# Supplementary Note: Nanobody Edits Against a Thioredoxin Family Protein

## The target and its site

The target is a thioredoxin family protein from Anaerofustis; the sequence shown may be one domain of it. Structures and outcomes alike are computed here, not measured, so experiments could disagree with any of them.

Target sequence: MKEDLNIIILTTNWCPHCRKMERVLDNLGVKYKNYDIYKNSEITNKYPLLKLPTTYFLKGEEVVFLIKGTKEEKEVKSLIDKYFV

The site combines three surfaces. A helical part offers S41, E42, T44, N45 and K46. Loops add Y38, N40 and the run P48, L49, L50, K51 and L52. Strands supply Y56, E62, V63, V64, F65, L66 and K68. It is thus largely nonpolar, with charged residues at its edges and exposed backbone in the loops.

The binder is a nanobody of 120 residues, numbered sequentially along the chain rather than by an antibody scheme.

Starting design: QVKLQQSGGGLVQPGGSLRLSCAASESIRSVLALGWYRQAPGNQRELVATINNDGDTDYADSVKGRFTISRDNAKNTVYLQMNNLEPGDTAVYYCNLFELLRTGRLTTYWGQGTQVTVSS

Backbone model:
């Protein structure tokens, strides 16, 4: 039922908070695309880096909500359930 | 329809300093992010520095410790202080501004570009 959920996480290689947020997303079983902002710098022309990491939760190209830095697994699940069918 | 007007570039010797300015035609208090990018001939435009609404900043590794992004909300202006400039910093520098609309649409506005040249 969450087929219209697109998740993009902006990260770098040496980012402990990025790894923590990736683990949160992995534990929730959601699909996401990881963009290393130095290997794929053009992504920041479209989706700005706000903090390391920055996670965008999208329907199509529209941002439904975003998370700057890390957030606990239960909080992320609650946000997904609130804004995605 | 935010317009961004850039100033402050020029020619400088290695080791020198420049301060770039980018003035917005509207308030920047609630924008999602402000940033500086640069593009040398034949290269892709690359992220240099960002500052978000909470004042969090991030920098490309190549400029960390030498460049500082800052904002003055009263003047609707974002700055890039560039110290200890190197020939590799030679590029056209662009500021940008991201708005997140209530609909979820991200809109970006770009300044006109400012040449920075670090002569050997």
């Amino acid at each position: 039922m969450k087929e219209d959920l697109n998740i993009i996480i902006l990260t770098t290689n040496w980012c402990p908070h990025c790894r923590k947020m990736e683990r949160v997303l992995d534990n929730l079983g959601v699909k996401y695309k990881n963009y290393d902002i130095y290997k794929n710098s053009e992504i920041t022309n479209k989706y700005p880096l706000l903090k390391l990491p920055t996670t965008y939760f999208l329907k199509g190209e529209e941002v439904v909500f975003l998370i700057k830095g890390t957030k606990e697994e239960k909080e992320v699940k609650s946000l997904i359930d609130k804004y995605f069918v | 329809q935010v317009k961004l007007q850039q100033s402050g570039g020029g020619l400088v010797q290695p080791g020198g300093s420049l301060r770039l300015s980018c003035a917005a035609s509207e308030s920047i208090r609630s924008v999602l992010a402000l940033g500086w990018y640069r593009q040398a001939p034949g290269n892709q435009r690359e992220l240099v520095a960002t500052i978000n609404n909470d004042g969090d900043t991030d920098y490309a590794d190549s400029v960390k410790g030498r460049f500082t992004i800052s904002r003055d909300n009263a003047k609707n202006t974002v700055y890039l202080q560039m110290n200890n400039l190197e020939p590799g910093d030679t590029a056209v520098y662009y500021c940008n501004l991201f708005e997140l609309l209530r609909t979820g649409r991200l809109t970006t506005y770009w300044g006109q570009g400012t040449q920075v040249t670090v002569s050997s």

In the starting model, CDR2 lies over the target's loops: T50 and N52 hydrogen-bond to the backbone of L49 and L50, and D54 forms a salt bridge with K68. In CDR3, F98 packs against N45, K46 and P48, L106 against Y47, P48 and V63, and G104 pairs backbone to backbone with V63. Each trial below is compared with the baseline, meaning the best design so far.

## CDR3 along the strand, and the edge of CDR2

Trial 1 makes the edit L106Y in CDR3. Predicted binding is unchanged, and the baseline stays. L106 packs on the target's Y47, P48 and V63; Y106 leans instead on V63, F65 and L66, and the whole pose shifts. F98 loses N45 and L100 loses V63, while D56 gains a salt bridge with K51. These exchanges may roughly cancel.

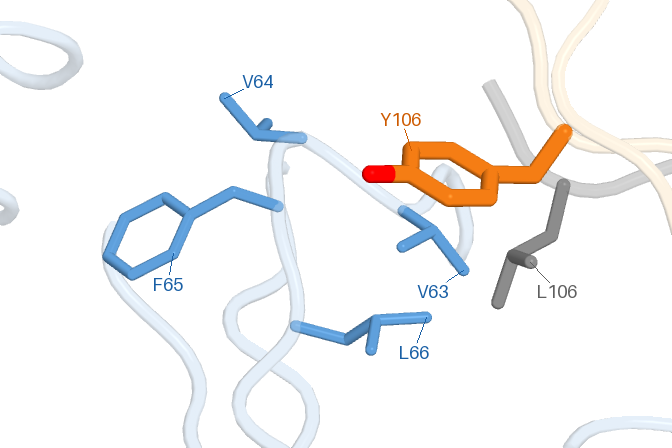
L106Y in trial 1, with the old side chain in gray, the new one in orange and the target's V63, V64, F65 and L66 in blue; the old binder is laid onto the new pose. Dashes in these pictures mark polar contacts in a single prediction; only those that persist from model to model count as bonds in the text.

Trial 2 pairs Y59I in CDR2 with F98L in CDR3. The double variant scores far below the baseline, which is kept. Y59 only grazes the target's Y38, whereas F98 packs on N45, K46 and P48. The model cannot place the variant with confidence, so its new contacts are unknown. Losing the aromatic ring at 98 may contribute, but the edits are not separated.

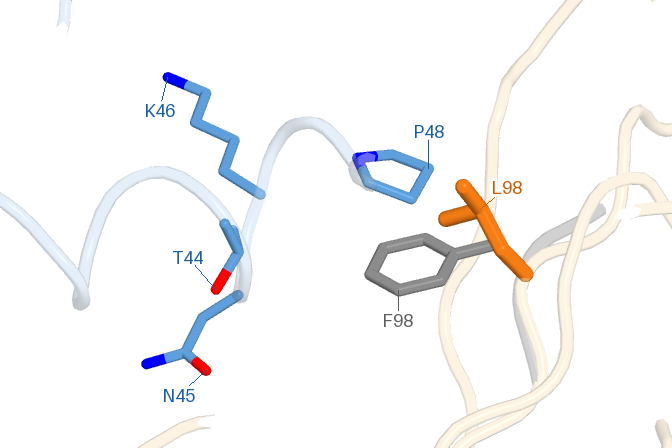
F98L in trial 2, near the target's T44, N45, K46 and P48, with the variant laid onto the earlier design's pose.

Trial 3 tests G104W, in the CDR3 stretch beside V63. The variant underperforms the baseline in silico and is not carried forward. The backbone pairing with V63 survives, W104 adds packing on E62, and Y37 gains a hydrogen bond to T44. Nothing in these contacts explains the drop.

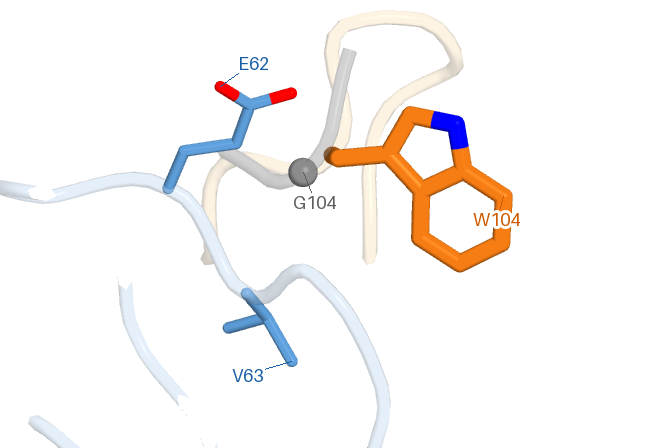
G104W in trial 3, beside the target's E62 and V63.

## CDR2 at K68 and L50, and CDR3 at V63

Trial 4 applies D54A in CDR2. The edit is predicted to be strongly damaging, and the baseline stands. D54 forms a salt bridge with the target's K68. Alanine has no charge to offer that lysine, which is a likely reason for the loss, although the variant's own pose is too uncertain to read.

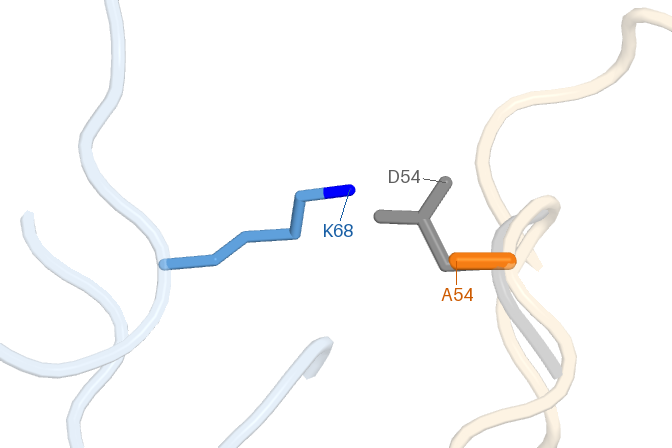
D54A in trial 4, facing the target's K68, with the variant laid onto the earlier design's pose.

Trial 5 returns to CDR3 with G104T. By the model, this variant is much less likely to bind, so the baseline is unchanged. Glycine's contribution is its backbone pairing with V63. No reliable placement emerges for the threonine version, and whether that pairing persists cannot be said; the cause stays open.

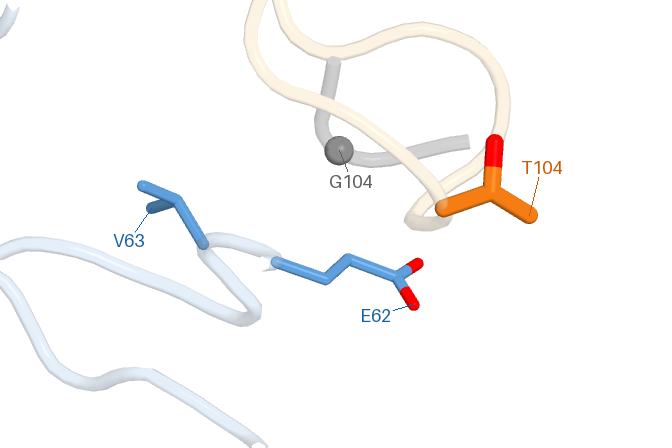
G104T in trial 5, near the target's E62 and V63.

Trial 6 changes CDR2 by N52L. Predicted binding is greatly reduced, and the edit is dropped. The N52 side chain hydrogen-bonds to the backbone of L50 and also packs on that residue. Leucine could still pack but cannot form the hydrogen bond, a plausible reason for the fall. The modelled position of L52 is not dependable.

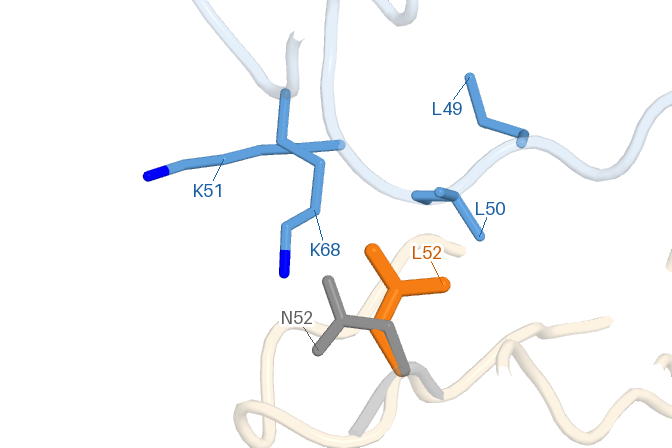
N52L in trial 6, around the target's L49, L50, K51 and K68, with the variant laid onto the earlier design's pose.

Trial 7 combines N53D in CDR2 with T108N in CDR3. The pair scores above the baseline and becomes the new one. N53 has no steady contact with the target, while D53 forms a salt bridge with K68, as opposite charges allow. T108 lies loosely near N45; the N108 side chain hydrogen-bonds to that residue's backbone. Y37 also gains a hydrogen bond to T44. Which edit matters more is not resolved.

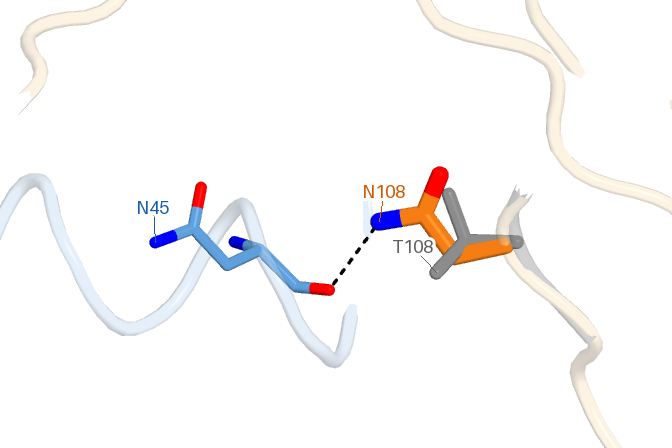
T108N in trial 7, next to the target's N45.

Trial 8 places D58V in CDR2, over the loop leucines. It outperforms the baseline in silico and replaces it. D58 packs on L49, and V58 reaches both L49 and K51. A nonpolar side chain probably suits this leucine-rich patch better than a charged one. Elsewhere the changes are mixed: D61 gains a backbone hydrogen bond to Y38 and W110 packs on N45, but F98 loses N45 and Y37 loses its bond to T44.

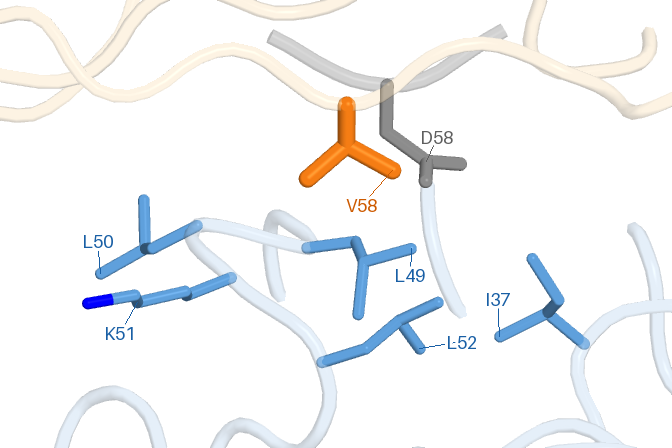
D58V in trial 8, over the target's I37, L49, L50, K51 and L52.

## Position 104 beside E62, and the CDR2 tip

Trial 9 introduces G104D in CDR3. The edit is predicted to be severely damaging, and the baseline remains. The backbone pairing with V63 is kept, but D104 now sits close to E62 on the target. Two negative charges side by side are the likely problem.

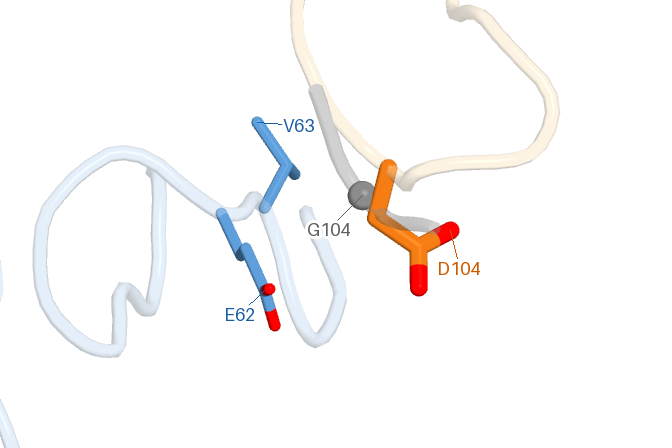
G104D in trial 9, beside the target's E62 and V63.

Trial 10 puts the opposite charge at the same place, G104R. The edit is predicted to be tolerated without gain, so the baseline stays. R104 packs on E62 and keeps the backbone pairing with V63, while neighboring R105 packs on E61. A positive charge is presumably easier to accommodate beside E62 than a negative one.

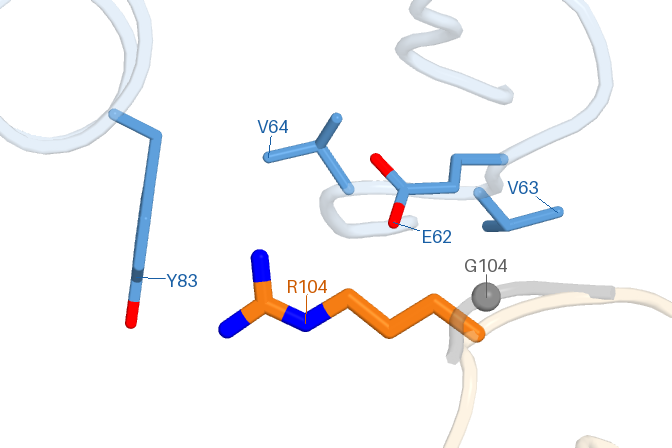
G104R in trial 10, among the target's E62, V63, V64 and Y83.

Trial 11 lengthens an acid in CDR2 with D53E. The variant scores level with the baseline, which is retained. D53 forms a salt bridge with K68, whereas E53 makes only slight contact with that lysine. The weaker contact has no visible cost, perhaps because the charge itself is preserved.

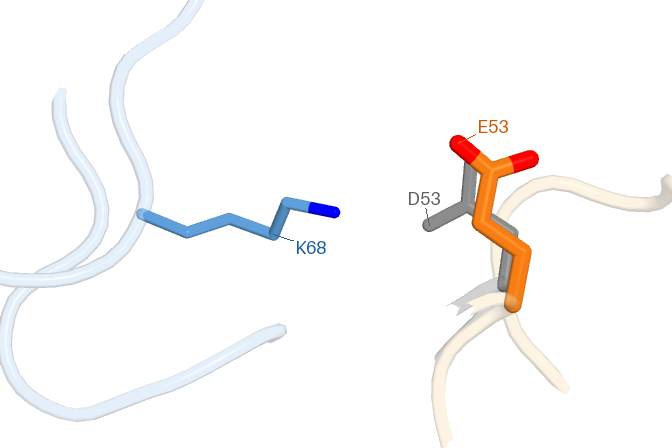
D53E in trial 11, near the target's K68.

Trial 12 adds an acid nearby with G55D, and predicted binding does not change. The baseline stays. Neither G55 nor D55 holds a steady contact with the target, which fits the flat result. The one gain, A33 packing on P48, brings no detectable benefit.

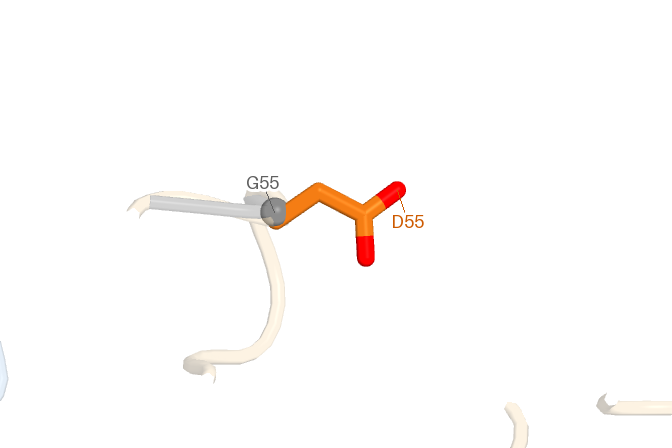
G55D in trial 12, with no target residue close enough to be drawn.

## CDR3 over the strand and the helix end

Trial 13 repeats L106Y, now on a baseline carrying D53, N108 and V58. The edit is predicted to be advantageous, and the variant becomes the baseline. L106 packs on Y47, P48 and V63; Y106 moves to V63, F65 and L66, where its aromatic ring can cover nonpolar side chains. R45 gains a hydrogen bond to N45, and D61 loses one to Y38. Since Y106 makes the same contacts as in trial 1, they do not show why the edit helps only now.

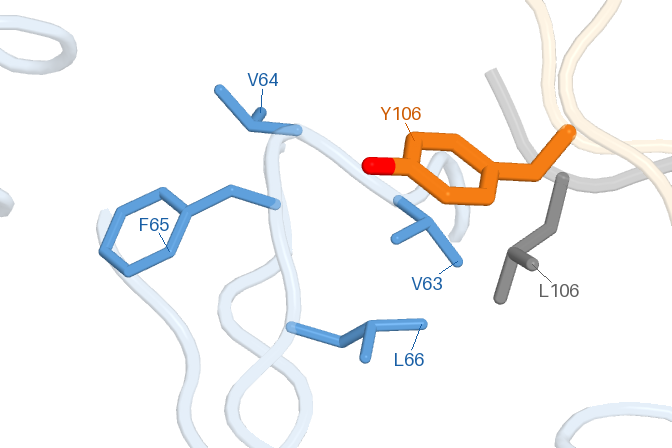
L106Y in trial 13, against the target's V63, V64, F65 and L66, with the old binder laid onto the new pose.

Trial 14 joins N96Y and R105F, both in CDR3. The double variant falls far below the baseline, which is kept. N96 brushes P48 and Y96 packs on it; position 105 stays only lightly in touch with E62. Meanwhile R45 loses its hydrogen bonds to N45, and L47 loses its backbone bond to S41. Those losses may account for part of the drop, though neither edit can be singled out.

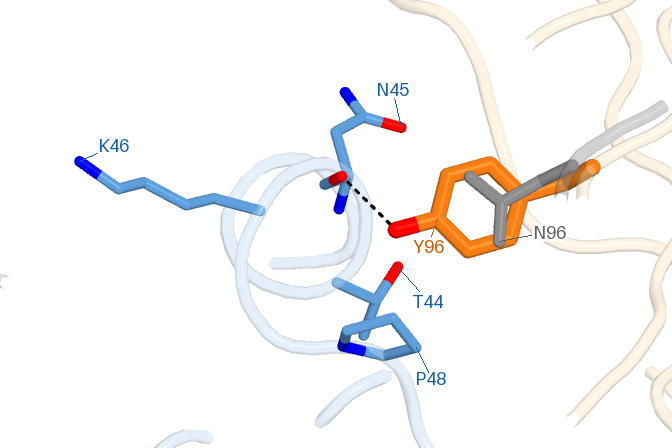
N96Y in trial 14, near the target's T44, N45, K46 and P48.

## CDR2 and CDR3 in the combined interface

Trial 15 sets two arginines in CDR2, N52R and V58R. The variant is much less likely to bind, by the model, and the baseline holds. N52 hydrogen-bonds to the backbone of L50, and V58 packs on L49 and L52. The prediction gives no trustworthy pose for the arginines. Charge placed over nonpolar leucines is a possible cause, but the edits are tested only together.

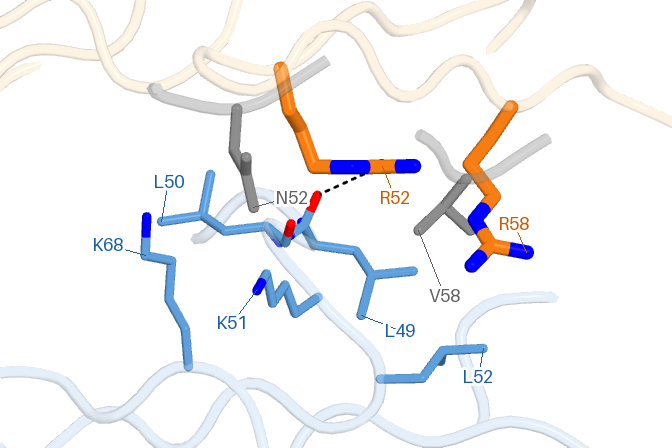
N52R and V58R in trial 15, around the target's L49, L50, K51, L52 and K68.

Trial 16 makes the CDR3 edit R105I alone. Predicted binding is unchanged, and the baseline stays. R105 touches E62 only lightly, and I105 has no steady contact at all, so there is little to lose. Q44 gains a hydrogen bond to E42 without visible effect.

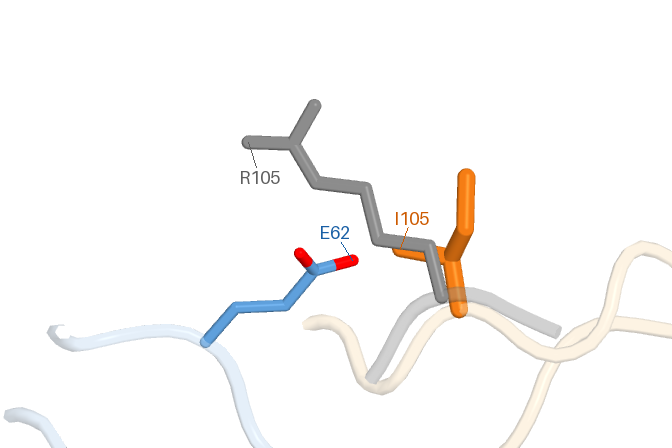
R105I in trial 16, near the target's E62.

Trial 17 removes the acid at 53 with D53I. The edit is predicted to be tolerated, and the baseline is not replaced. The salt bridge between D53 and K68 gives way to slight contact from I53. The charge at 53 therefore seems dispensable in this setting, where D54 is still present.

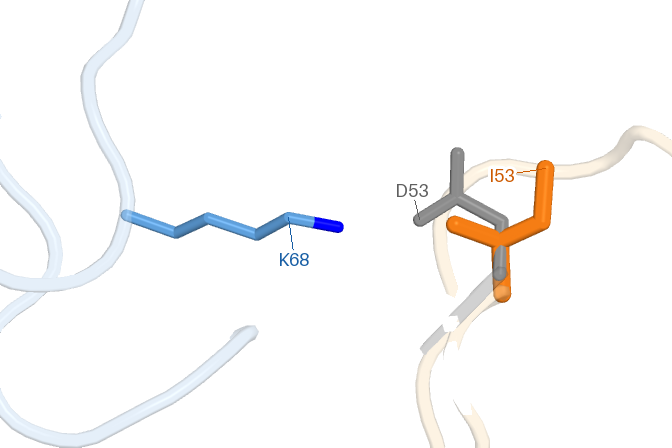
D53I in trial 17, near the target's K68.

Trial 18 couples F98W with Y106A in CDR3. The pair is predicted to be highly damaging, and the baseline stays. F98 packs on P48, L50, Y56 and L66, while W98 turns to T44, N45, K46 and P48. Y106 covers V63, F65 and L66; A106 barely meets K46. The pose shifts too. Lost nonpolar cover over the strand is a likely factor, but the shares of the two edits are unknown.

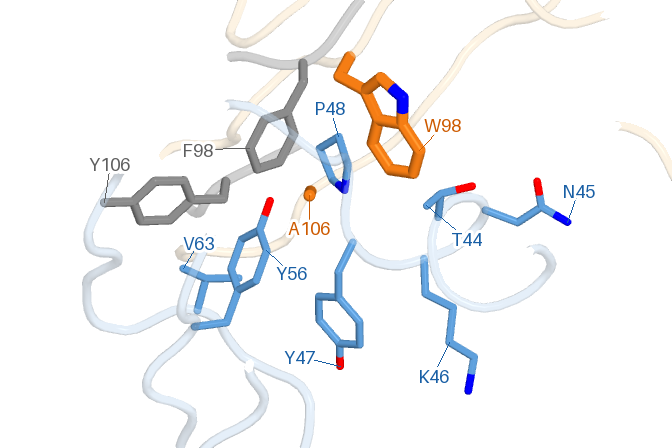
F98W and Y106A in trial 18, among the target's T44, N45, K46, Y47, P48, Y56 and V63.

## The final interface

The best design is the one from trial 13, carrying N53D, D58V, L106Y and T108N. It scores far above the starting design, and its interface is predicted with confidence.

Final design: QVKLQQSGGGLVQPGGSLRLSCAASESIRSVLALGWYRQAPGNQRELVATINDDGDTVYADSVKGRFTISRDNAKNTVYLQMNNLEPGDTAVYYCNLFELLRTGRYTNYWGQGTQVTVSS

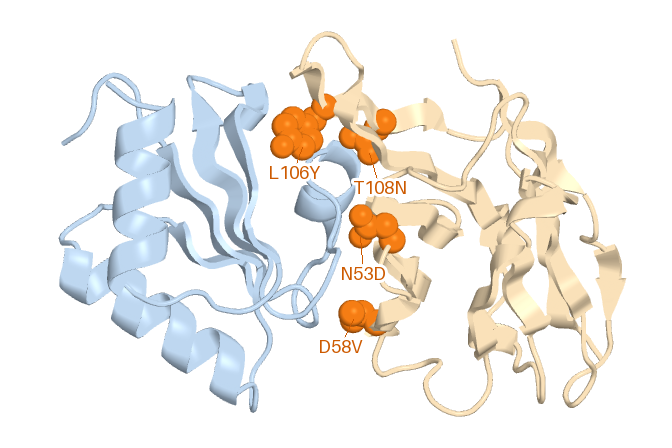
The whole final complex, with the target in pale blue, the binder in pale orange and the side chains that differ from the start as orange spheres.

## What this target wants from a binder

The predictions favor a CDR2 that combines polar and nonpolar contacts. Position 52 needs a side chain that can hydrogen-bond to the backbone of L50: asparagine serves, leucine fails, and arginine fails alongside a second edit. Position 54 wants an acid for K68. Position 53 is more forgiving, since aspartate, glutamate and isoleucine score alike. Position 58, above L49 and L52, favors valine over aspartate; arginine there is only tested together with N52R.

In CDR3, tyrosine at 106 suits V63, F65 and L66, though its benefit depends on the rest of the design. Phenylalanine at 98 is best kept, with the caution that its replacements are always tested beside another edit. Asparagine at 108 adds a hydrogen bond to the target's backbone, but its own value is not isolated from N53D. Glycine is the safest choice at 104: arginine is tolerated, while tryptophan, threonine and aspartate all score lower. Positions 55 and 105 have little influence in the single edits tried.

What to avoid, by the same predictions, is negative charge at 104 beside E62, loss of the acid at 54, and loss of the hydrogen-bonding side chain at 52. The framework contacts of Y37 and R45 with T44 and N45 also belong to the final interface, but no trial edits them directly, so their importance remains open.